# Redesigning a two-helix minibinder against RuvA

Target, Holliday junction branch migration complex subunit RuvA from Patescibacteria group (possibly one domain of it): MIISLCGKITHKSNNFIILENAGIGYQIFFNDIDKVGLGEELGVFVHEYVREDKHDLYGFLNFEKLQFFLKLLSISGVGPKMAQNIVGLGIDKIQKSILEGDASLIQGIPGVGKKTAQKIVLELRGSIDKILEKSQVNQEVVSALTGLGYSRTEAEEVLRHVAGDISGTEAQLKAALKLLGR

Starting binder, a 70-residue minibinder and the first baseline: HRRSRRSRRRRRLRRQLRRVRQFRRLFRRYIARYEERGPDGEEGRRVLSELKIFERLFAAAEEYFEEELQ

## The site

RuvA helps the branch migration machinery act on Holliday junctions, the four-way crossings formed during DNA recombination. All structures and outcomes here are computed, not measured.

The binder lays two helices against the target. In the first, binder Phe23, Leu26 and Phe27 cover target Ile3, Ser4, Cys6, Phe45 and Gly147, while binder Tyr30 reaches the target strand at Gly43 and Val44. In the second, binder Phe54, Leu57 and Phe58 sit on a largely nonpolar patch that includes target Phe63, Ala144 and Leu148. Charged pairs flank this core: binder Arg46 with target Glu64, and binder Glu63 with target Lys174.

## p.Leu26Ile, p.Arg56Tyr and p.Tyr64Trp

This mutant changes one residue in the first helix and two in the second. In the baseline, binder Leu26 packs against target Ser4 and Cys6, Arg56 lies on Glu170, and Tyr64 covers Leu177 and Lys178.

Together the substitutions are expected to hurt severely, so the baseline stands. The mutant has no confidently predicted placement on the target, so there are no new contacts to read, and the old ones do not show which substitution is to blame.

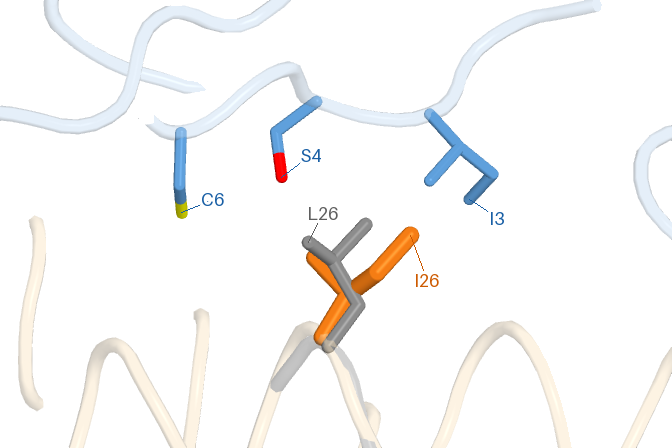
Binder p.Leu26Ile laid onto the baseline's pose, with the old side chain in gray, the new one in orange and target Ile3, Ser4 and Cys6 in blue. These views use one predicted model apiece and draw its polar contacts as dashes; some don't hold up in repeat predictions, and the text doesn't count them.

## p.Tyr30Gln

Binder Tyr30, in the first helix, hydrogen-bonds to the backbone of target Gly43 and Val44 and packs on Gly43. The substitution replaces its aromatic ring with a smaller, polar amide.

It is expected to help, and Gln30 joins the baseline. The new side chain hydrogen-bonds to the backbone of target Leu61, while binder Arg19 and Gln22 now pack on Ile3. Probably the amide keeps the hydrogen bonding this spot offers without the bulk of a ring.

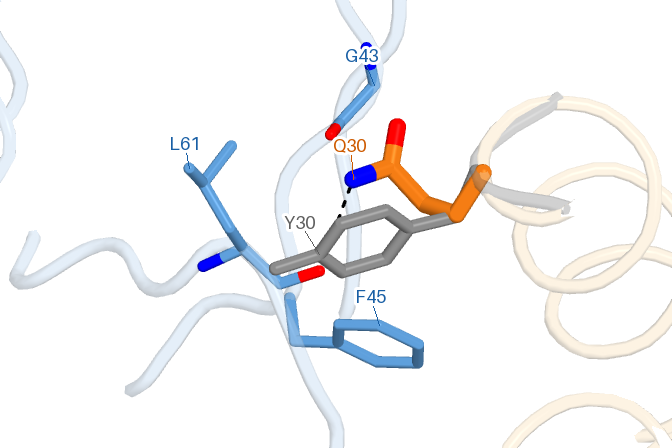
Binder p.Tyr30Gln, with the old binder laid onto the new pose, near target Gly43, Phe45 and Leu61.

## p.Arg19Tyr, p.Arg46Lys and p.Phe58Tyr

Binder Arg19 packs on target Ile3 and Leu148 and hydrogen-bonds to the backbone of Leu148. Arg46 forms salt bridges with target Glu64 and Asp92, and Phe58 packs on Phe63, Ala144 and Leu148.

The combination is expected to hurt, and the baseline is kept. Tyr19 and Lys46 have no lasting contact with the target; Tyr58 keeps Ala144 and Leu148 but loses Phe63. The lost polar contacts may explain the decline, though the three effects cannot be separated here.

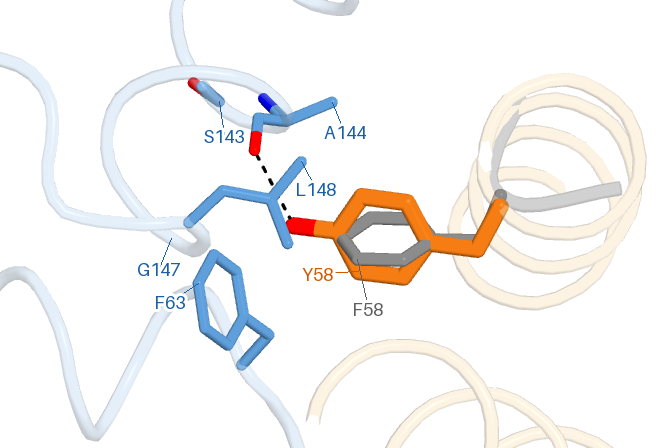
Binder p.Phe58Tyr near target Phe63, Ser143, Ala144, Gly147 and Leu148.

## p.Glu50Ser

Binder Glu50, in the second helix, sits close to target Glu64, two negative charges side by side. Serine is small and neutral.

The substitution is expected to make little difference, and the baseline does not change. Ser50 makes only slight contact with Glu64, and neighboring Leu51 now packs on Asn62. Relieving the repulsion is perhaps offset by having little to put in its place.

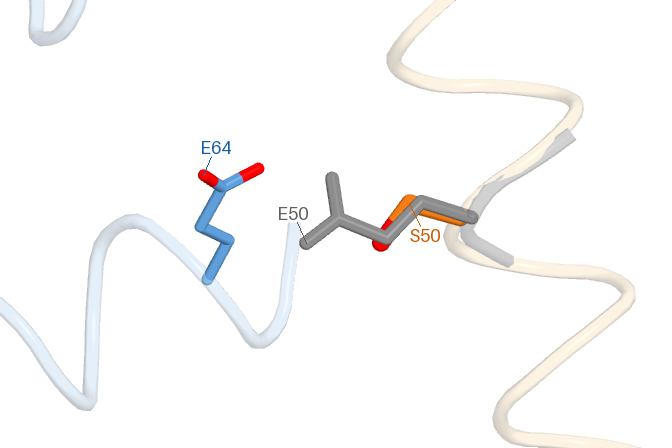
Binder p.Glu50Ser near target Glu64.

## p.Phe23Met, p.Leu57Ser and p.Tyr64Ile

Three contact residues change at once. Binder Phe23 packs on target Ile3, Phe45 and Phe63; Leu57 on Glu140, Thr169, Glu170 and Leu173; and Tyr64 on Leu177 and Lys178.

This mutant is expected to hurt severely and is set aside. No reliable pose emerges. Two aromatic rings and a nonpolar side chain go together, which plausibly weakens the greasy core, but no single loss can be held responsible.

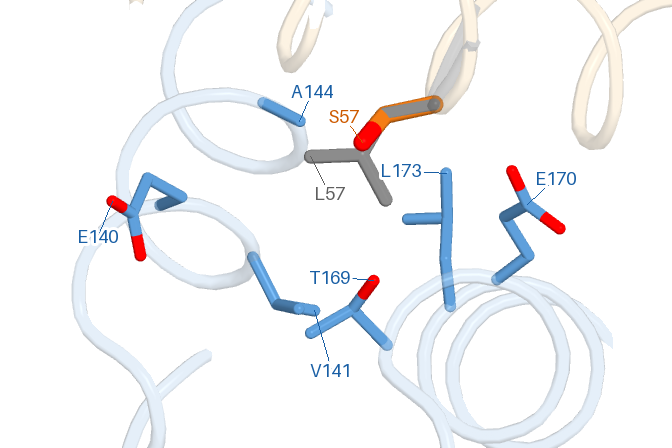
Binder p.Leu57Ser laid onto the baseline's pose, near target Glu140, Val141, Ala144, Thr169, Glu170 and Leu173.

## p.Arg19Tyr

Here the change at binder position 19 stands alone. Arg19 packs on target Ile3 and Leu148 and hydrogen-bonds to the backbone of Leu148.

Even by itself it is expected to hurt, so Arg19 remains. Tyr19 packs on target Met1 and Ile3 instead, and binder Gln16 trades its hydrogen bond to the Leu148 backbone for one to Tyr150. The likely cost is arginine's own hydrogen bond, which the tyrosine does not replace.

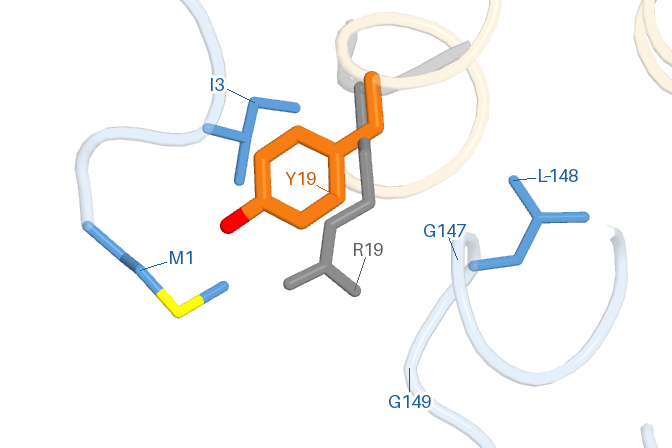
Binder p.Arg19Tyr near target Met1, Ile3, Gly147, Leu148 and Gly149.

## p.Arg12Tyr, p.Phe23Leu and p.Ala61Glu

Binder Phe23 is the main contact among these three, packing on target Ile3, Phe45 and Phe63. Arg12 only grazes Tyr150 and Gly181, and Ala61 lightly meets Leu148, Leu173 and Leu177.

The trio is expected to hurt severely; the baseline holds. The model gives no trustworthy placement. Losing the ring at 23 or bringing a charge near three target leucines could each contribute, and the data cannot divide the blame.

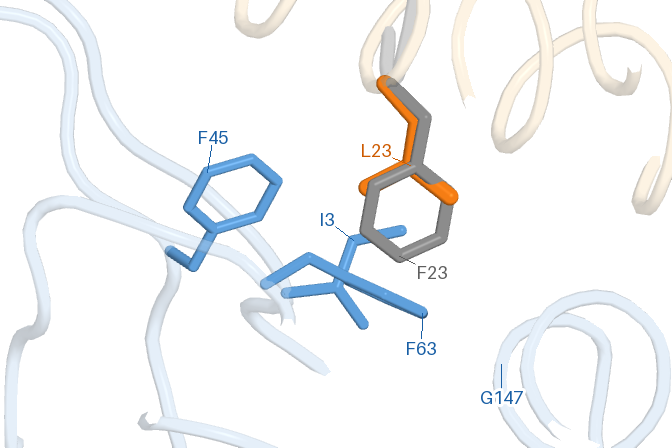
Binder p.Phe23Leu laid onto the baseline's pose, near target Ile3, Phe45, Phe63 and Gly147.

## p.Phe23Val, p.Arg33Lys and p.Leu57Arg

Binder Phe23 and Leu57 have the nonpolar roles already described. Arg33, late in the first helix, forms a salt bridge with target Glu40, hydrogen-bonds to the backbone of Lys35 and packs on Leu42.

Making all three substitutions is expected to hurt severely, and none is retained. Again the predicted pose is unreliable. A charge at 57 and a smaller, ringless side chain at 23 both seem poorly suited to the core, but this mutant does not separate them.

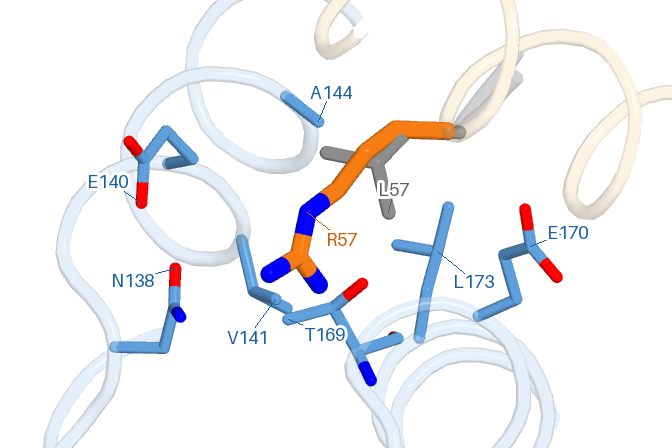
Binder p.Leu57Arg laid onto the baseline's pose, near target Asn138, Glu140, Val141, Ala144, Thr169, Glu170 and Leu173.

## p.Phe58His

Binder Phe58 packs on target Phe63, Ala144 and Leu148. Histidine is aromatic too, but smaller and more polar.

Alone, this substitution is expected to hurt severely, and Phe58 stays. His58 touches only Ala144, and binder Arg19, Gln22 and Phe23 all lose their packing on Ile3. The smaller ring probably covers too little of the nonpolar patch.

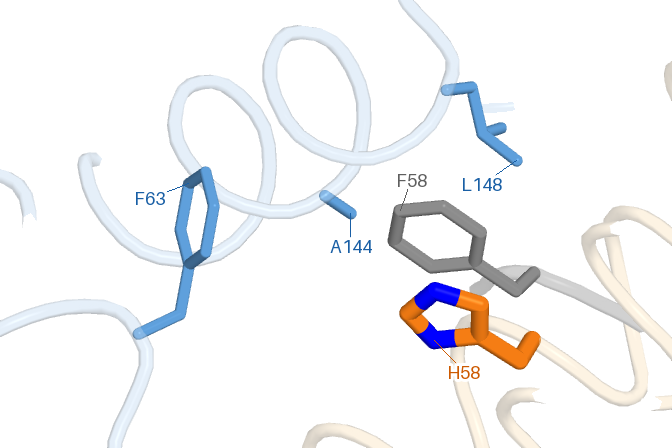
Binder p.Phe58His near target Phe63, Ala144 and Leu148.

## p.Arg19Tyr and p.Val47Ala

Arg19 keeps the baseline contacts given above, and binder Val47, in the second helix, packs on target Asn62. Alanine is the smaller side chain.

The pair is expected to hurt, leaving the baseline in place. Tyr19 packs on Ile3 alone, and Ala47 scarcely meets Asn62. The missing hydrogen bond from Arg19 is again a likely factor; the share due to Ala47 is unclear.

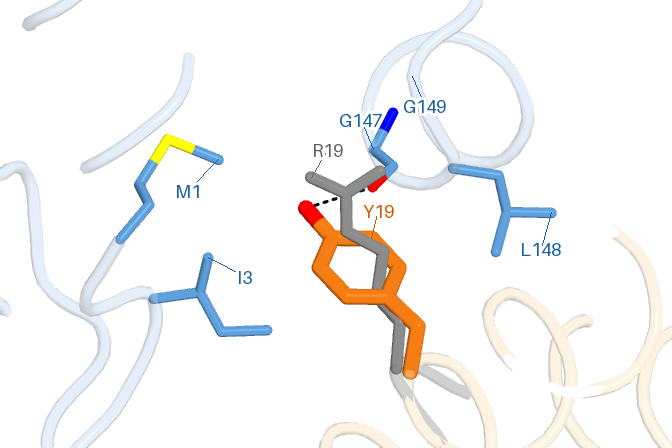
Binder p.Arg19Tyr near target Met1, Ile3, Gly147, Leu148 and Gly149.

## p.Arg29Lys and p.Leu57Phe

Binder Arg29 packs on target Cys6, and Leu57 on Glu140, Thr169, Glu170 and Leu173. The first substitution preserves charge; the second preserves nonpolar character but adds size.

This mutant is expected to hurt severely, and neither change is adopted. No dependable pose results. Phenylalanine may simply be too large for the space leucine fills, though Lys29 cannot be excluded as a cause.

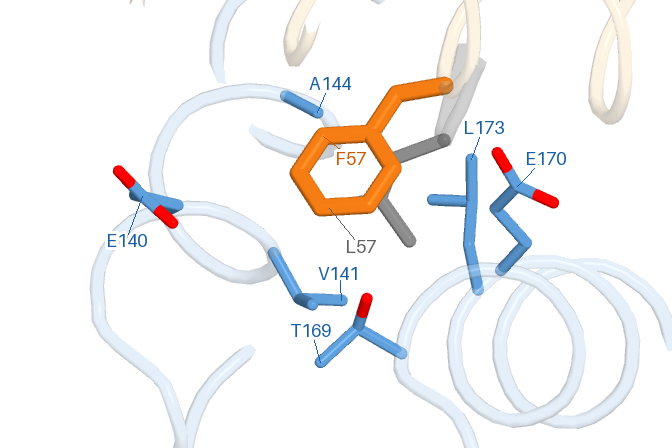
Binder p.Leu57Phe near target Glu140, Val141, Ala144, Thr169, Glu170 and Leu173.

## p.Ala60Pro

Binder Ala60 lies within the second helix and packs on target Glu170 and Lys174.

Proline here is expected to hurt severely, so Ala60 is preserved. The mutant lacks a confident placement. Proline disrupts regular helical hydrogen bonding, and this helix carries much of the interface, which is the probable reason.

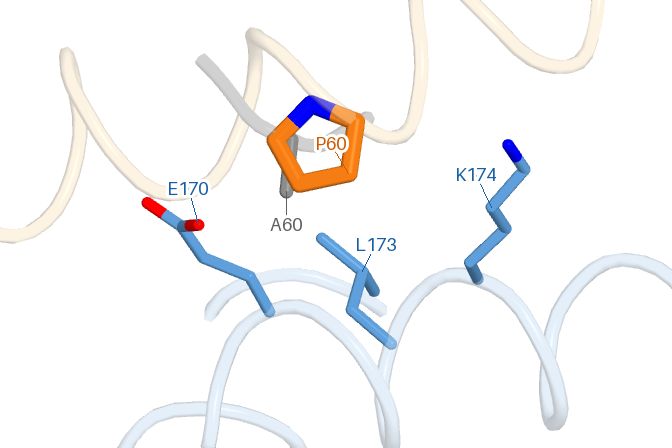
Binder p.Ala60Pro near target Glu170, Leu173 and Lys174.

## p.Leu57Arg

Now the arginine at binder position 57 is tested without companions. Leu57 packs on target Glu140, Thr169, Glu170 and Leu173.

It is expected to hurt severely by itself, and Leu57 is retained. No reliable pose is found, even though two target glutamates lie nearby. A long, charged side chain probably cannot fill leucine's nonpolar role.

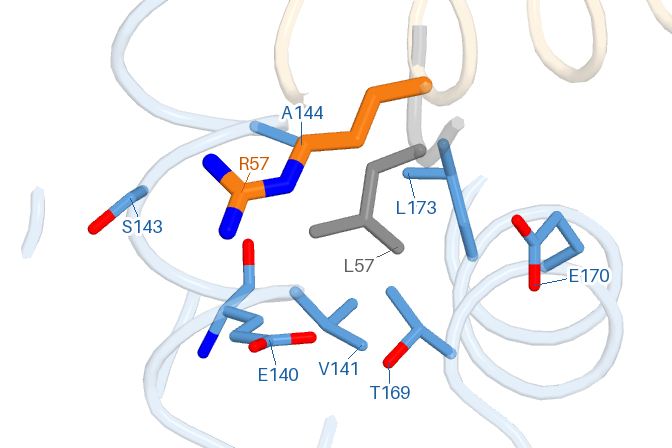
Binder p.Leu57Arg near target Glu140, Val141, Ser143, Ala144, Thr169, Glu170 and Leu173.

## p.Glu50Ser, p.Leu51Phe and p.Phe58Tyr

All three substitutions fall in the second helix. Binder Glu50 faces the like charge of target Glu64, Leu51 has no steady contact, and Phe58 packs on Phe63, Ala144 and Leu148.

The set is expected to help, and all three substitutions enter the baseline. Ser50 packs on target Phe45 and Asn62 and hydrogen-bonds to the backbone of Phe63. Phe51 lightly meets Gly43, Phe45 and Leu61, while Tyr58 keeps Ala144 and Leu148 and adds a hydrogen bond to the Ala144 backbone. These polar gains beside retained packing may account for the benefit, but it belongs to the set.

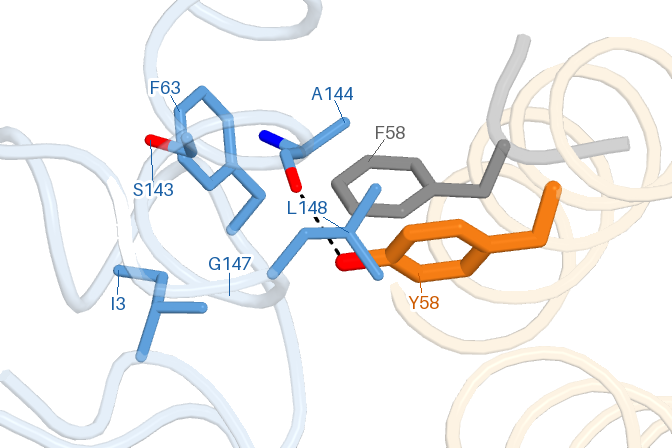
Binder p.Phe58Tyr near target Ile3, Phe63, Ser143, Ala144, Gly147 and Leu148.

## p.Glu43Asp

Binder Glu43, early in the second helix, forms a salt bridge with target Lys65 and packs on it, with the like charge of Asp32 nearby. Aspartate keeps the charge on a shorter side chain.

Little change is expected, and Glu43 stays. Asp43 pairs with target Lys35 instead, so one salt bridge appears to stand in for another.

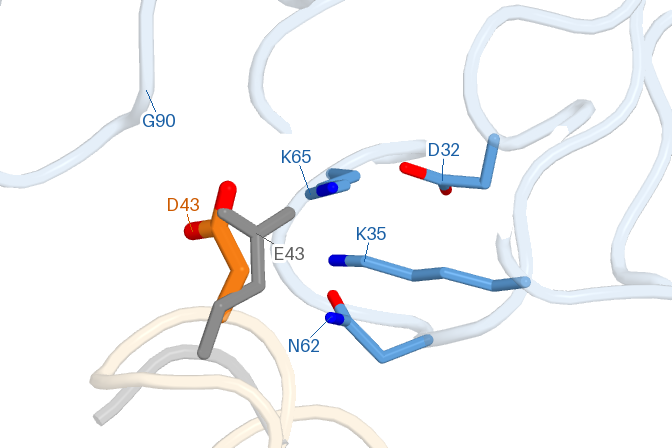
Binder p.Glu43Asp near target Asp32, Lys35, Asn62, Lys65 and Gly90.

## p.Glu42Gly

Next door, binder Glu42 barely reaches target Asp92. Glycine removes the side chain altogether.

The mutant is expected to perform about as well as the baseline, which is left as it is. Gly42 has no steady contact, and there was little to lose.

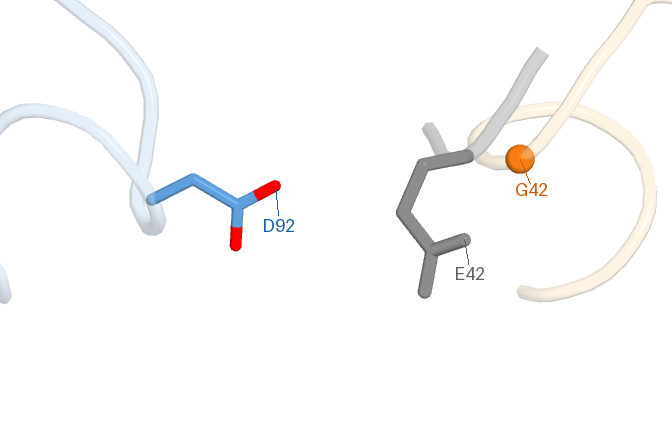
Binder p.Glu42Gly near target Asp92.

## p.Val20Gly and p.Arg56Asp

Binder Val20, in the first helix, packs on target Leu148; Arg56, in the second, forms a salt bridge with Glu170. One substitution removes bulk and the other reverses a charge.

Surprisingly, the pair is expected to change little, and neither is carried forward. Gly20 only skims Leu148, and Asp56 places a like charge beside Glu170. Phe51 does gain packing on Phe45, but the contacts do not clearly explain why the losses cost so little.

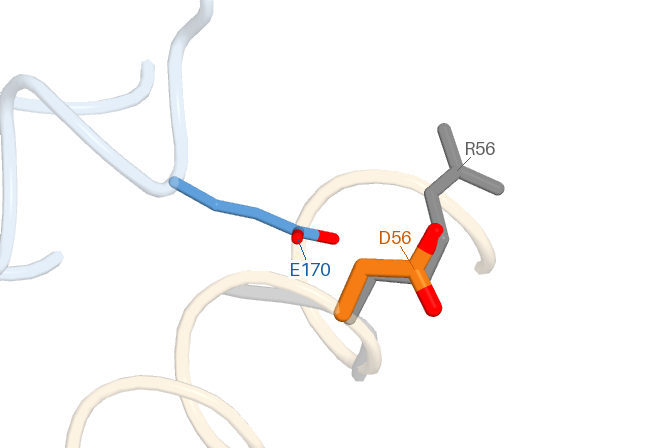
Binder p.Arg56Asp near target Glu170.

## p.Arg46Lys and p.Val47Ala

Binder Arg46 packs on target Asn62 and Glu64 and forms salt bridges with Glu64 and Asp92. Val47 packs on Leu61 and Asn62. Both substitutions have appeared before, each in a mutant that also carried p.Arg19Tyr.

Together, with Arg19 intact, they are expected to help greatly, and both join the baseline. Lys46 keeps Asn62 and the Glu64 salt bridge; Ala47 only lightly touches Leu61 and Asn62. In the first helix, Leu26 gains packing on Ser4 and Leu5, and Phe27 on Ser4. Smaller side chains may let the helices settle closer, but the two contributions remain unseparated.

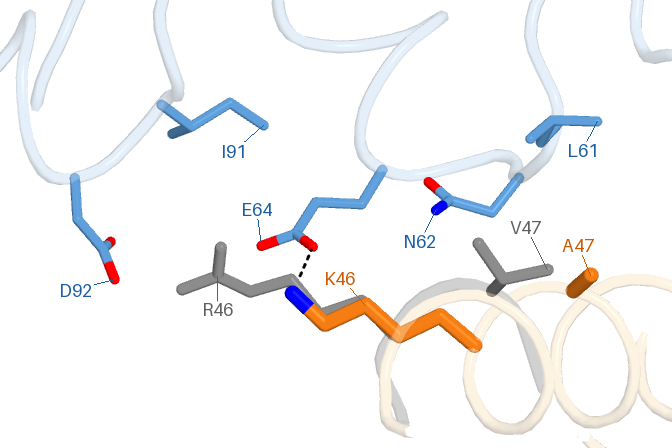
Binder p.Arg46Lys and p.Val47Ala near target Leu61, Asn62, Glu64, Ile91 and Asp92.

## The final design

This last mutant is the overall best, predicted to be far better than the starting binder. It carries p.Tyr30Gln, p.Arg46Lys, p.Val47Ala, p.Glu50Ser, p.Leu51Phe and p.Phe58Tyr.

Final binder: HRRSRRSRRRRRLRRQLRRVRQFRRLFRRQIARYEERGPDGEEGRKALSSFKIFERLYAAAEEYFEEELQ

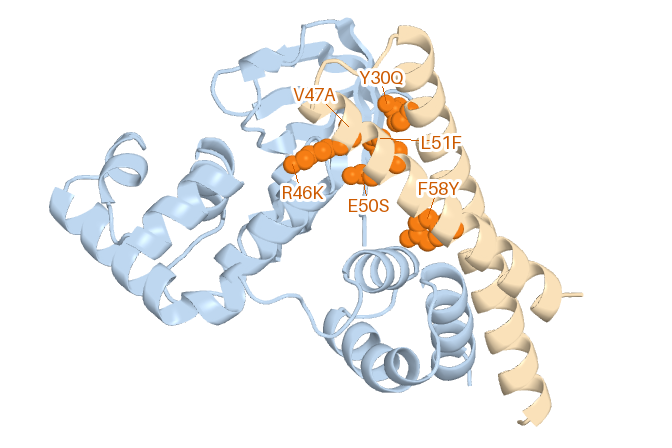
The whole final complex, with the target in pale blue, the binder in pale orange and the side chains that differ from the start as orange spheres.

## What this target wants from a binder

The predictions favor a nonpolar core with polar contacts around it. Binder position 57 is the most demanding: leucine is favored, arginine fails alone, and serine and phenylalanine fail in combinations. Phenylalanine at 23 looks similarly important, since methionine, leucine and valine all appear in failing mutants, though never alone. Position 58 favors a large aromatic side chain. Histidine fails alone, while tyrosine appears in both a weaker and a stronger combination.

Around the core, arginine at 19 is worth keeping for its hydrogen bonds to the target backbone, and glutamine suits position 30 better than tyrosine. A positive charge at 46 can pair with target Glu64, and lysine there works well alongside alanine at 47. Serine at 50 is neutral alone but belongs to a helpful set with Phe51 and Tyr58.

Positions 42 and 43 tolerate the changes tried, as do 20 and 56 when changed together. What the predictions advise against is proline at 60 within the second helix, a charge at 57, and loss of Arg19.